# Side-chain edits in a nanobody designed against a bacterial substrate-binding protein

The target is a bacterial ABC transporter substrate-binding protein of family 3.

Target sequence: MLKKLSVIALTSLALATSATSFAKDSLLERINNKGVVTVGTEGTYAPFTYHDESGKLTGYDVEVTRAVAEKLGIKVEFKETNWDSMLAGLKAGRFDLVANQVALTTPERQAIFDKSESYNWSGAVLVAPKDETRIHKVEDVKGLRAAQSLTSNYGELAQKYGAKLVPVDGLAQSIKVIETKRADFTFNDSLAILDYIKKNPKSDLKIFWESDDKVGAGLVVDKGNDEALSKISNAIIELRNEGKLKALGEQFFGRDVSVK

Starting nanobody, numbered sequentially along the chain: EVQLVESGGGVVQPGGSLRLSCAASGFTFSRYENFWYRQAAGIERELIASILGGGPTYYVDSVKGRFTISRDNSENTMYLQMNSLRAEDTGLYYCATVLEGPGPELSVWGQGTLVTVSS

Backbone model:
């Protein structure tokens, strides 16, 4: 009978416990080691982050993130989170990145977070029925009726141009009051409107003006991740140059949204 | 109308304490990122503390351990408890909130409340 009972097992257990005090948890180390990166996203914000008809998480932000992960040779795990908890979750370390149409345009947010190279650009658009004849430039909305949320930046934009507000609770109601002739036009996000038109091909709506003031959405990280963010940004630049971001933009919005 | 109003500033001796308040109207404070800034004479406004929608807090090193940010959601009010005050804490204290909307983020600022630490 061979003796397989070894006393060596006690020695290996002691060595394993002493190594854990210096565990690498940094985002950069997980990227370099081809590990898992966690990504906060809503999953309820079509066409950016949502579940398709089969129940799979997808959307422009999600698929850009998957393409970045493939470029870097890493795996991503999505953590679906309400927007109210999203940036708090990032700061608390519940996930490493946010992929949720975050532009990070204010100094206040920039003081506590950093953003990657932008993977899409959007801005204000003016939307009205195709048969509208009064609007040739944005200033022509003076005195017209704008369907806007009272608390949105687009309500402020409408007032800036001298339009009269017709209060609504969101884009769907804006379109309804325009279709029933209770309002004349609405301002909204270019990507939200492109998605609406794509999903509603019988719609009688047209974009009459696009703002030159564009904002770029990117992947967002907590402060202190400059090198990791540089690798992520370079991956986004490569994906844009290869035409992958254009292909994704065409898939979700019907046009390239990755160039300003 | 979206508005922030600070109160609670005043004159205090070194080592003393003050509690600043920031009342919000026109939006729900706990849904957004909320900030305290200070501005000493001749210096750019500096972030000192923040509290995020889910409750995580951030402090700059110069106030960590001395200042505590908190929020009372039922009163829609944010606080800054300032202890062990020093002369370099003298300045105009602002609260700020970043709101969401389609397109650019919107920063809302209060008017500021003056804190003077002098012997």
């Amino acid at each position: 009978m061979l003796k397989k009972l070894s006393v060596i097992a006690l020695t290996s257990l002691a060595l394993a416990t002493s190594a854990t005090s210096f565990a690498k948890d940094s985002l950069l180390e997980r990227i370099n080691n081809k590990g898992v990166v966690t990504v906060g996203t809503e999953g309820t914000y079509a066409p950016f982050t949502y579940h398709d008809e089969s129940g799979k998480l997808t959307g422009y932000d999600v698929e850009v993130t998957r393409a970045v992960a493939e470029k870097l040779g890493i795996k991503v795990e999505f953590k679906e989170t309400n927007w109210d908890s999203m940036l708090a979750g990032l700061k608390a370390g519940r996930f490493d990145l946010v992929a949720n149409q975050v532009a990070l345009t204010t100094p206040e947010r920039q003081a506590i977070f950093d953003k990657s190279e932008s993977y899409n650009w959007s801005g204000a658009v003016l939307v009205a029925p195709k048969d509208e004849t009064r609007i040739h430039k944005v200033e022509d909305v003076k005195g017209l009726r704008a369907a806007q949320s009272l608390t949105s930046n687009y309500g402020e934009l409408a007032q800036k141009y001298g339009a009269k507000l017709v209060p609504v609770d969101g884009l769907a109601q804006s379109i309804k009051v325009i279709e029933t002739k209770r309002a004349d036009f609405t301002f909204n996000d270019s990507l939200a409107i492109l998605d609406y038109i794509k999903k509603n091909p019988k719609s009688d709506l047209k974009i009459f003006w696009e703002s030159d003031d564009k904002v770029g959405a990117g992947l967002v990280v907590d402060k202190g991740n400059d090198e990791a963010l540089s690798k992520i940004s370079n991956a986004i630049i490569e994906l844009r140059n290869e035409g992958k971001l254009k292909a994704l933009g065409e898939q979700f919005f019907g046009r390239d949204v990755s160039v300003k | 109308e979206v508005q922030l109003v600070e109160s609670g500033g005043g004159v205090v001796q070194p080592g003393g304490s003050l509690r600043l308040s920031c009342a919000a109207s026109g939006f729900t404070f706990s849904r957004y990122e909320n900030f305290w800034y200070r501005q000493a004479a001749g210096i750019e406004r500096e972030l000192i503390a923040s509290i995020l929608g889910g409750g995580p807090t951030y402090y700059v090193d110069s106030v960590k351990g001395r200042f505590t940010i908190s929020r009372d959601n039922s009163e829609n009010t944010m606080y800054l408890q300032m202890n062990s005050l020093r002369a370099e804490d003298t300045g105009l204290y602002y609260c700020a909130t970043v709101l969401e909307g389609p397109g650019p983020e919107l920063s809302v600022w209060g008017q500021g409340t003056l804190v003077t630490v002098s012997s």

None of these binders has been made or assayed, so all structures and binding outcomes are predictions.

## 1. Glu100→Ser

With Glu100→Ser in CDR3, predicted affinity rises sharply. The glutamate rests against target Trp83 and forms a salt bridge with target Arg109, whereas serine simply hydrogen-bonds to that arginine. Binder Glu33 and Glu105 already pair with Arg109, so another carboxylate may cost more to bury than it returns. This design becomes the current lead.

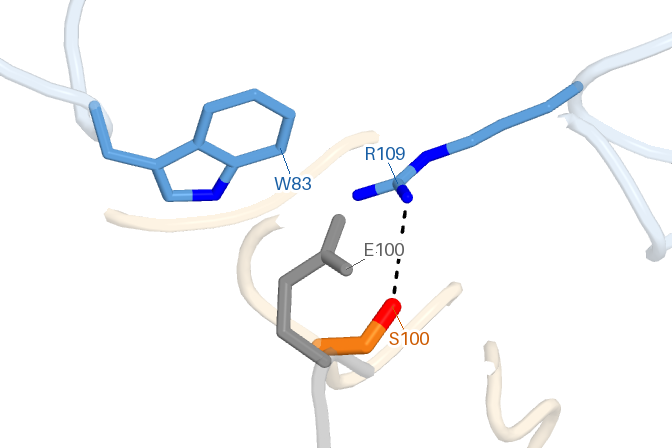
Glu100→Ser, with the old side chain gray, the new one orange, and target Trp83 and Arg109 blue. In every panel, a dashed line is a polar contact in that particular model; a bond that most other predictions lack is treated as absent in the text.

## 2. Pro104→Gly

Pro104→Gly, also in CDR3, gives a far poorer predicted binder and is dropped. Proline lies against target Asn153 and Val215, while glycine only grazes Asn153. Removing the ring probably sacrifices packing and may also loosen the loop.

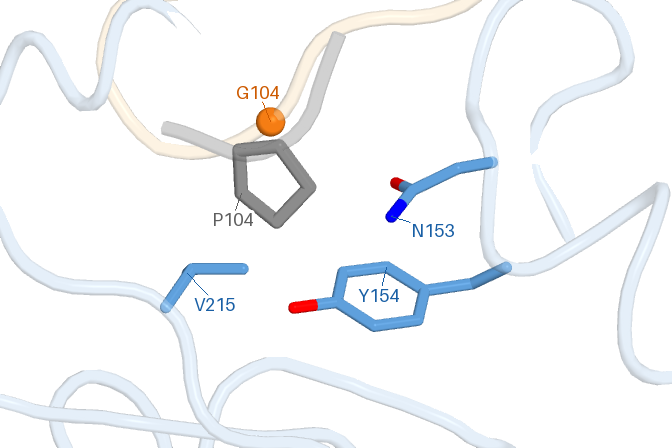
Pro104→Gly beside target Asn153, Tyr154 and Val215.

## 3. Ser50→Gln

The CDR2 edit Ser50→Gln comes out far behind in the prediction. Glutamine packs against target Ile112, which serine scarcely reaches, but binder Tyr58 loses that same contact. Binder Leu52 and Pro56 also part from target Phe113 and Lys91, respectively. The longer side chain seems to displace its neighbors, and Ser50 stays.

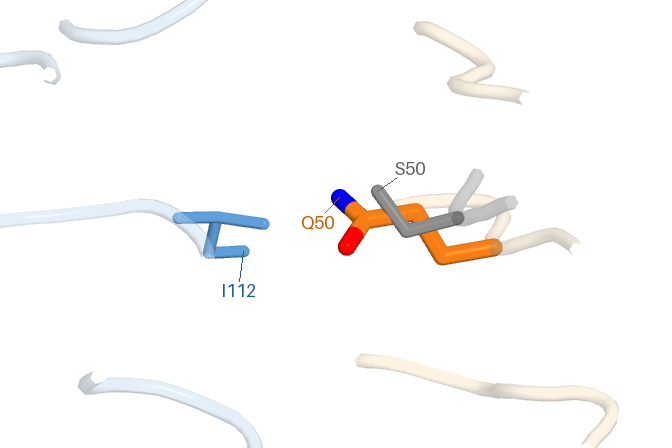
Ser50→Gln beside target Ile112.

## 4. Pro102→Thr and Pro104→Gln

Together, the CDR3 edits Pro102→Thr and Pro104→Gln are computed to be favorable, and both enter the current lead. Thr102 touches target Tyr45 more lightly than proline does. Position 104 trades packing against target Asn153 and Val215 for packing against Thr105 and a backbone hydrogen bond to Asn153. The loop may fit this polar surface better, though neither edit can be credited alone.

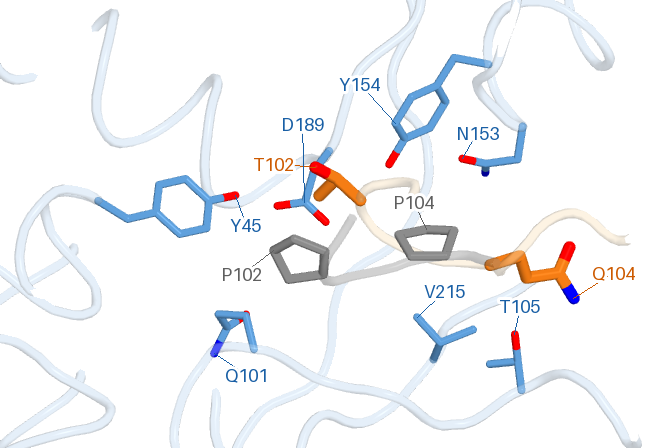
Pro102→Thr and Pro104→Gln among target residues including Tyr45, Thr105, Asn153 and Val215.

## 5. Phe35→Ala and Ser100→Val

When Phe35→Ala in CDR1 is combined with Ser100→Val in CDR3, predicted affinity falls steeply, and neither is kept. In the current lead, Phe35 covers target Glu108 and Ile112, while Ser100 brushes target Arg109 and Thr151. The variant cannot be placed reliably on the target. Lost aromatic packing is a plausible cause, but the valine may contribute.

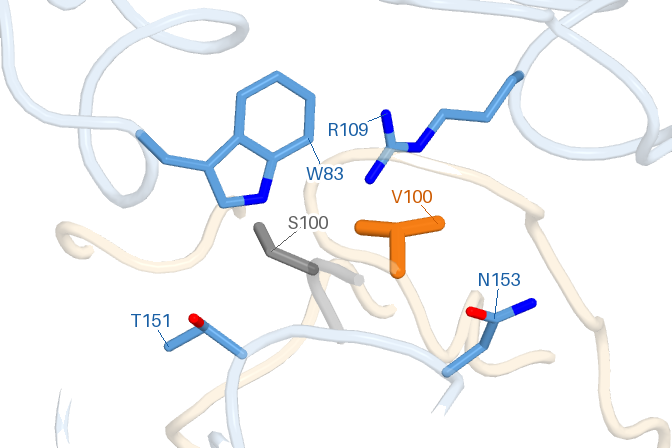
Ser100→Val with target Trp83, Arg109, Thr151 and Asn153.

## 6. Pro56→Ile

Pro56→Ile in CDR2 yields a better predicted binder, which becomes the current lead. Isoleucine keeps the proline's contacts with target Ala88 and Lys91 and extends to Ala92. Nearby, binder Leu52 shifts from target Phe113 to Ile112. A branched hydrocarbon probably covers the small alanines of this helix more fully.

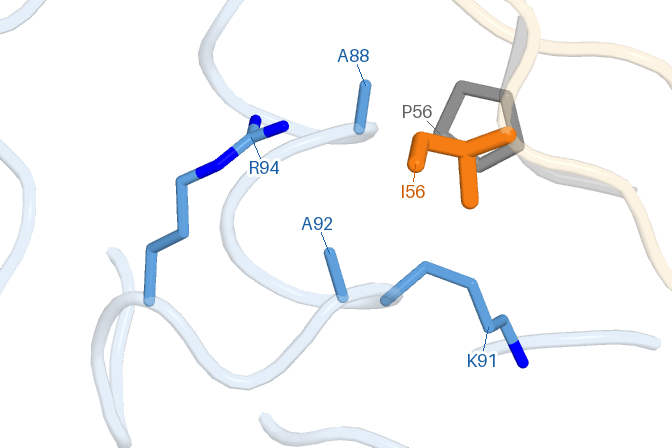
Pro56→Ile with target Ala88, Lys91, Ala92 and Arg94.

## 7. Glu105→Tyr

Glu105→Tyr in CDR3 is computed to be strongly unfavorable and is discarded. The glutamate hydrogen-bonds to the target backbone at Leu104, Thr105 and Thr106 and forms a salt bridge with Arg109. No dependable bound structure emerges with tyrosine, whose bulky, neutral ring presumably cannot reproduce a network built around a carboxylate.

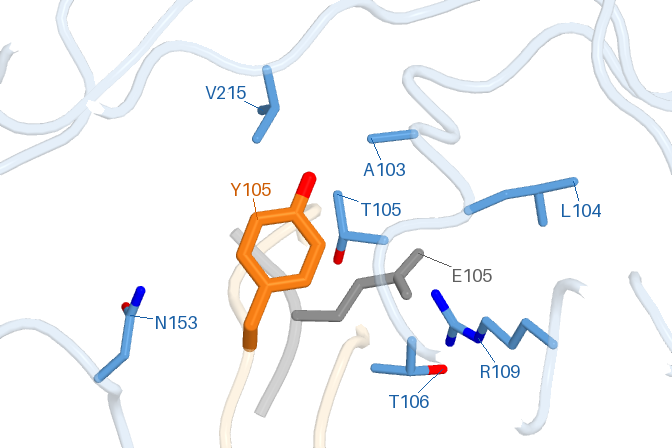
Glu105→Tyr among target residues including Leu104, Thr105, Thr106 and Arg109.

## 8. Phe35→Arg

The design carrying Phe35→Arg falls far behind the current lead in the prediction, so Phe35 remains. Arginine might seem a natural partner for target Glu108, but the phenyl ring packs against both that residue and the nonpolar Ile112. A flexible, charged chain may be a poor substitute, although the modelled complex is too uncertain to show this.

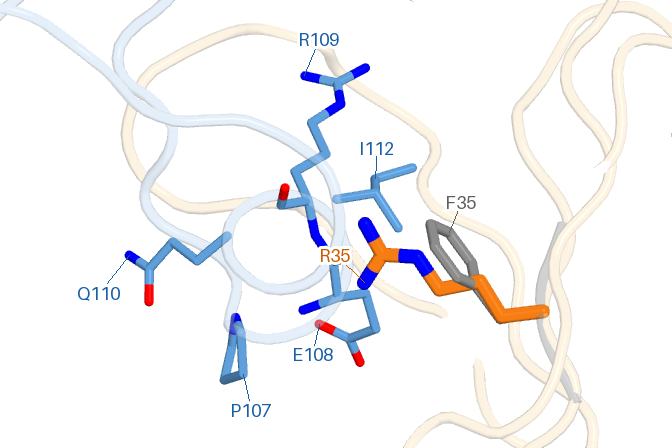
Phe35→Arg laid onto the earlier design's pose, near target Glu108, Arg109 and Ile112.

## 9. Val98→Ile

Predicted affinity falls markedly with Val98→Ile in CDR3, and the edit is set aside. Isoleucine retains the valine's contacts with target Glu108 and Arg109 and adds Thr106, but binder Phe35 loses its packing against target Ile112. Even one extra carbon may crowd this site.

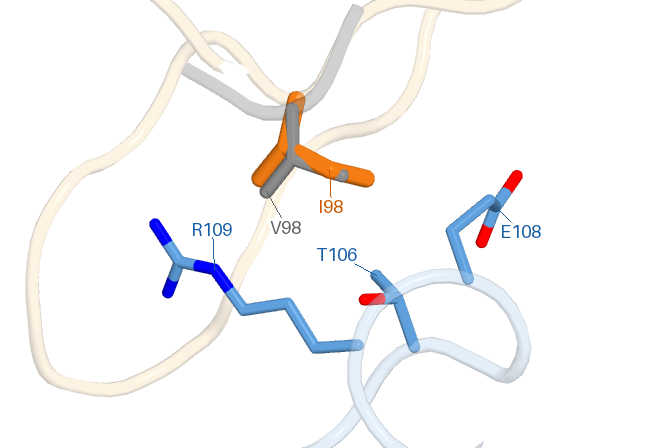
Val98→Ile against target Thr106, Glu108 and Arg109.

## 10. Phe35→Tyr

Phe35→Tyr leaves predicted affinity essentially unchanged. Both rings sit against target Glu108 and Ile112, and the hydroxyl adds no evident interaction. Set beside the arginine result, this suggests that the aromatic surface is what matters. The current lead keeps phenylalanine.

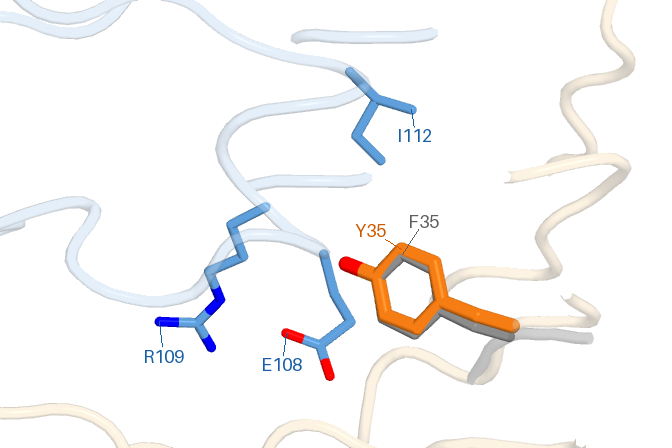
Phe35→Tyr against target Glu108, Arg109 and Ile112.

## 11. Leu99→Arg

Leu99→Arg in CDR3 makes a much poorer predicted binder and is not adopted. Leucine only skims target Thr151, whereas arginine hydrogen-bonds to its backbone and forms a salt bridge with target Glu156. However, binder Gln104 and Trp109 lose their hydrogen bonds to target Thr105 and Glu108, and binder Leu52 leaves target Ile112. The new pairing may pull the wider interface out of register.

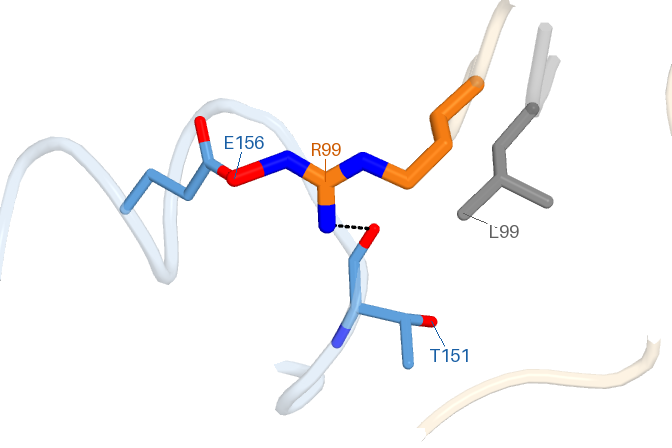
Leu99→Arg with target Thr151 and Glu156.

## 12. Gly103→Arg

The CDR3 edit Gly103→Arg comes out about level in the prediction. Glycine hardly meets target Ala103 and Val215, while arginine hydrogen-bonds to target Tyr45, Gln101 and Ser122 and pairs with Asp189. Binder Thr102 also gains contacts, but Gln104 and the Glu105 backbone lose hydrogen bonds to target Thr105. Gains and losses appear to cancel, and Gly103 is retained.

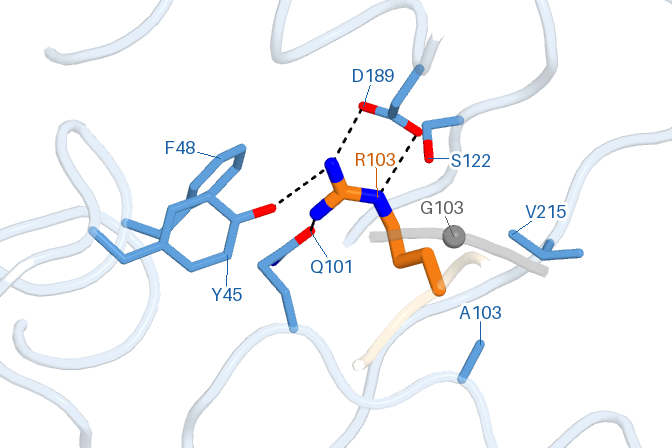
Gly103→Arg among target residues including Tyr45, Gln101, Ser122 and Asp189.

## 13. Gln104→Leu

Gln104→Leu is computed to be roughly neutral, leaving the current lead in place. Leucine gives up the hydrogen bond to target Thr105 but still lies against Asn153 and Val215. Given the glycine result, filling this space seems more important than supplying a polar group.

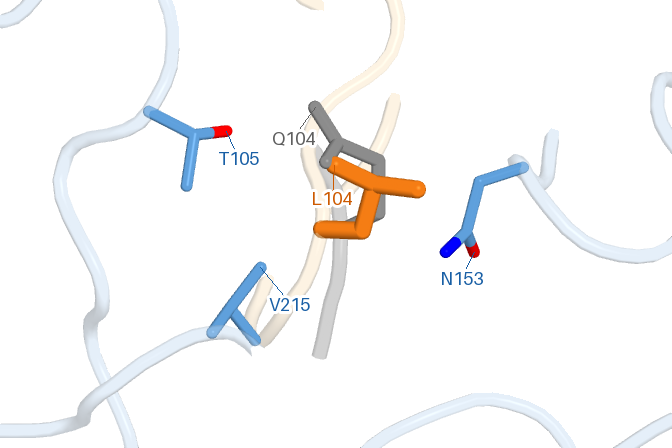
Gln104→Leu beside target Thr105, Asn153 and Val215.

## 14. Phe35→Gln and Gln104→Val

Pairing Phe35→Gln with Gln104→Val lowers predicted affinity greatly, and both are dropped. The edits remove the ring facing target Glu108 and Ile112 and the amide bonded to target Thr105, and no trustworthy binding arrangement results. Tolerance of leucine at binder position 104 makes the lost ring the likelier cause, but valine is not examined alone.

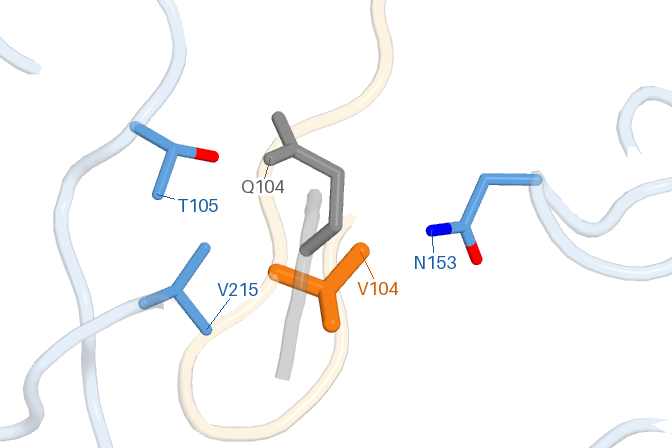
Gln104→Val laid onto the earlier design's pose, with target Thr105, Asn153 and Val215.

## 15. Gly53→Leu

In CDR2, Gly53→Leu is computed to be highly unfavorable, so glycine stays. Glycine makes only glancing contact with target Asp84 and Ala88, whereas leucine rests on Asp84. These contacts do not explain so large a loss, though covering a carboxylate with hydrocarbon or straining the loop could contribute.

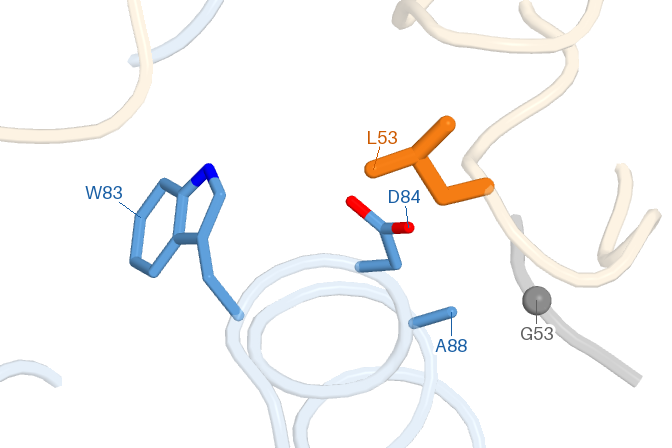
Gly53→Leu near target Trp83, Asp84 and Ala88.

## 16. Leu99→Gln

Leu99→Gln puts the design far behind in the prediction and is rejected. Its position on the target is uncertain, and leucine's faint contact with target Thr151 offers little explanation. Since arginine also fares badly here, a nonpolar residue may help to shape CDR3.

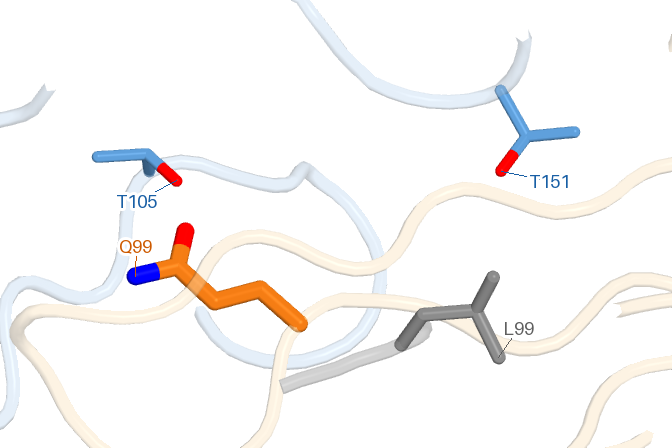
Leu99→Gln near target Thr105 and Thr151.

## 17. Val98→Tyr

With Val98→Tyr, predicted affinity falls sharply, and the current lead stands. Valine fits against target Glu108 and Arg109, while the tyrosine variant has no well-defined placement. As with isoleucine, the likely difficulty is lack of room.

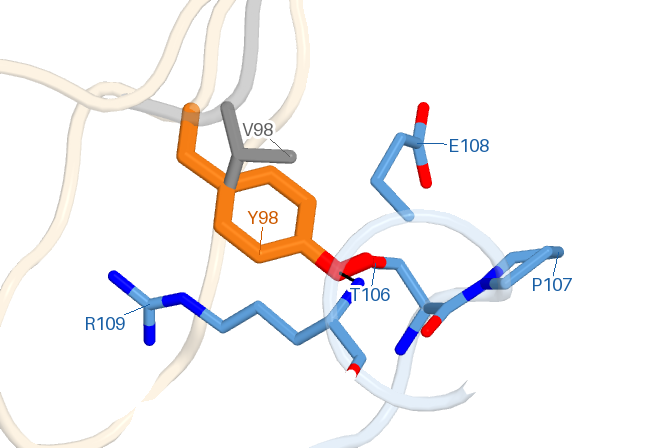
Val98→Tyr with target Thr106, Pro107, Glu108 and Arg109.

## What the predictions favor

The best design overall is design 6, which carries Glu100→Ser, Pro102→Thr, Pro104→Gln and Pro56→Ile. It is a far better predicted binder than the starting nanobody, and its interface is modelled with confidence.

Final sequence: EVQLVESGGGVVQPGGSLRLSCAASGFTFSRYENFWYRQAAGIERELIASILGGGITYYVDSVKGRFTISRDNSENTMYLQMNSLRAEDTGLYYCATVLSGTGQELSVWGQGTLVTVSS

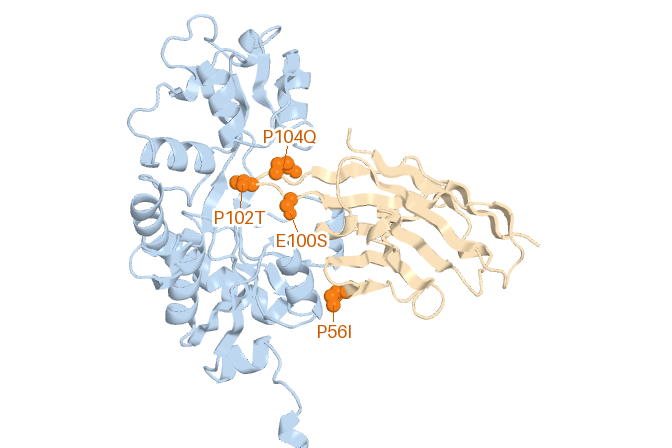
The final complex, with the target pale blue, the binder pale orange and side chains that differ from the start as orange spheres.

The modelled interface centers on the target segment from Leu104 to Ile112. Here the predictions favor a glutamate at binder position 105 to engage the target backbone and Arg109, an aromatic ring at 35, and a compact valine at 98. Binder Tyr37, Ser107 and Trp109 surround target Glu108, while binder Arg31 and Glu33 form salt bridges with target Asp84 and Arg109, although no edit probes these supporting positions.

Around this core, the predictions prefer isoleucine to proline at binder position 56, where it joins Leu52 on the target helix bearing Ala88 and Lys91. In CDR3 they favor serine over glutamate at 100, leucine at 99, and, alongside Thr102, a residue such as glutamine or leucine that fills the space at 104.

They disfavor enlarging binder Ser50, Gly53 or Val98, making position 99 polar, reducing 104 to glycine, and removing the ring at 35 or the carboxylate at 105. New hydrogen bonds and salt bridges bring no predicted benefit here when they come at the expense of existing contacts.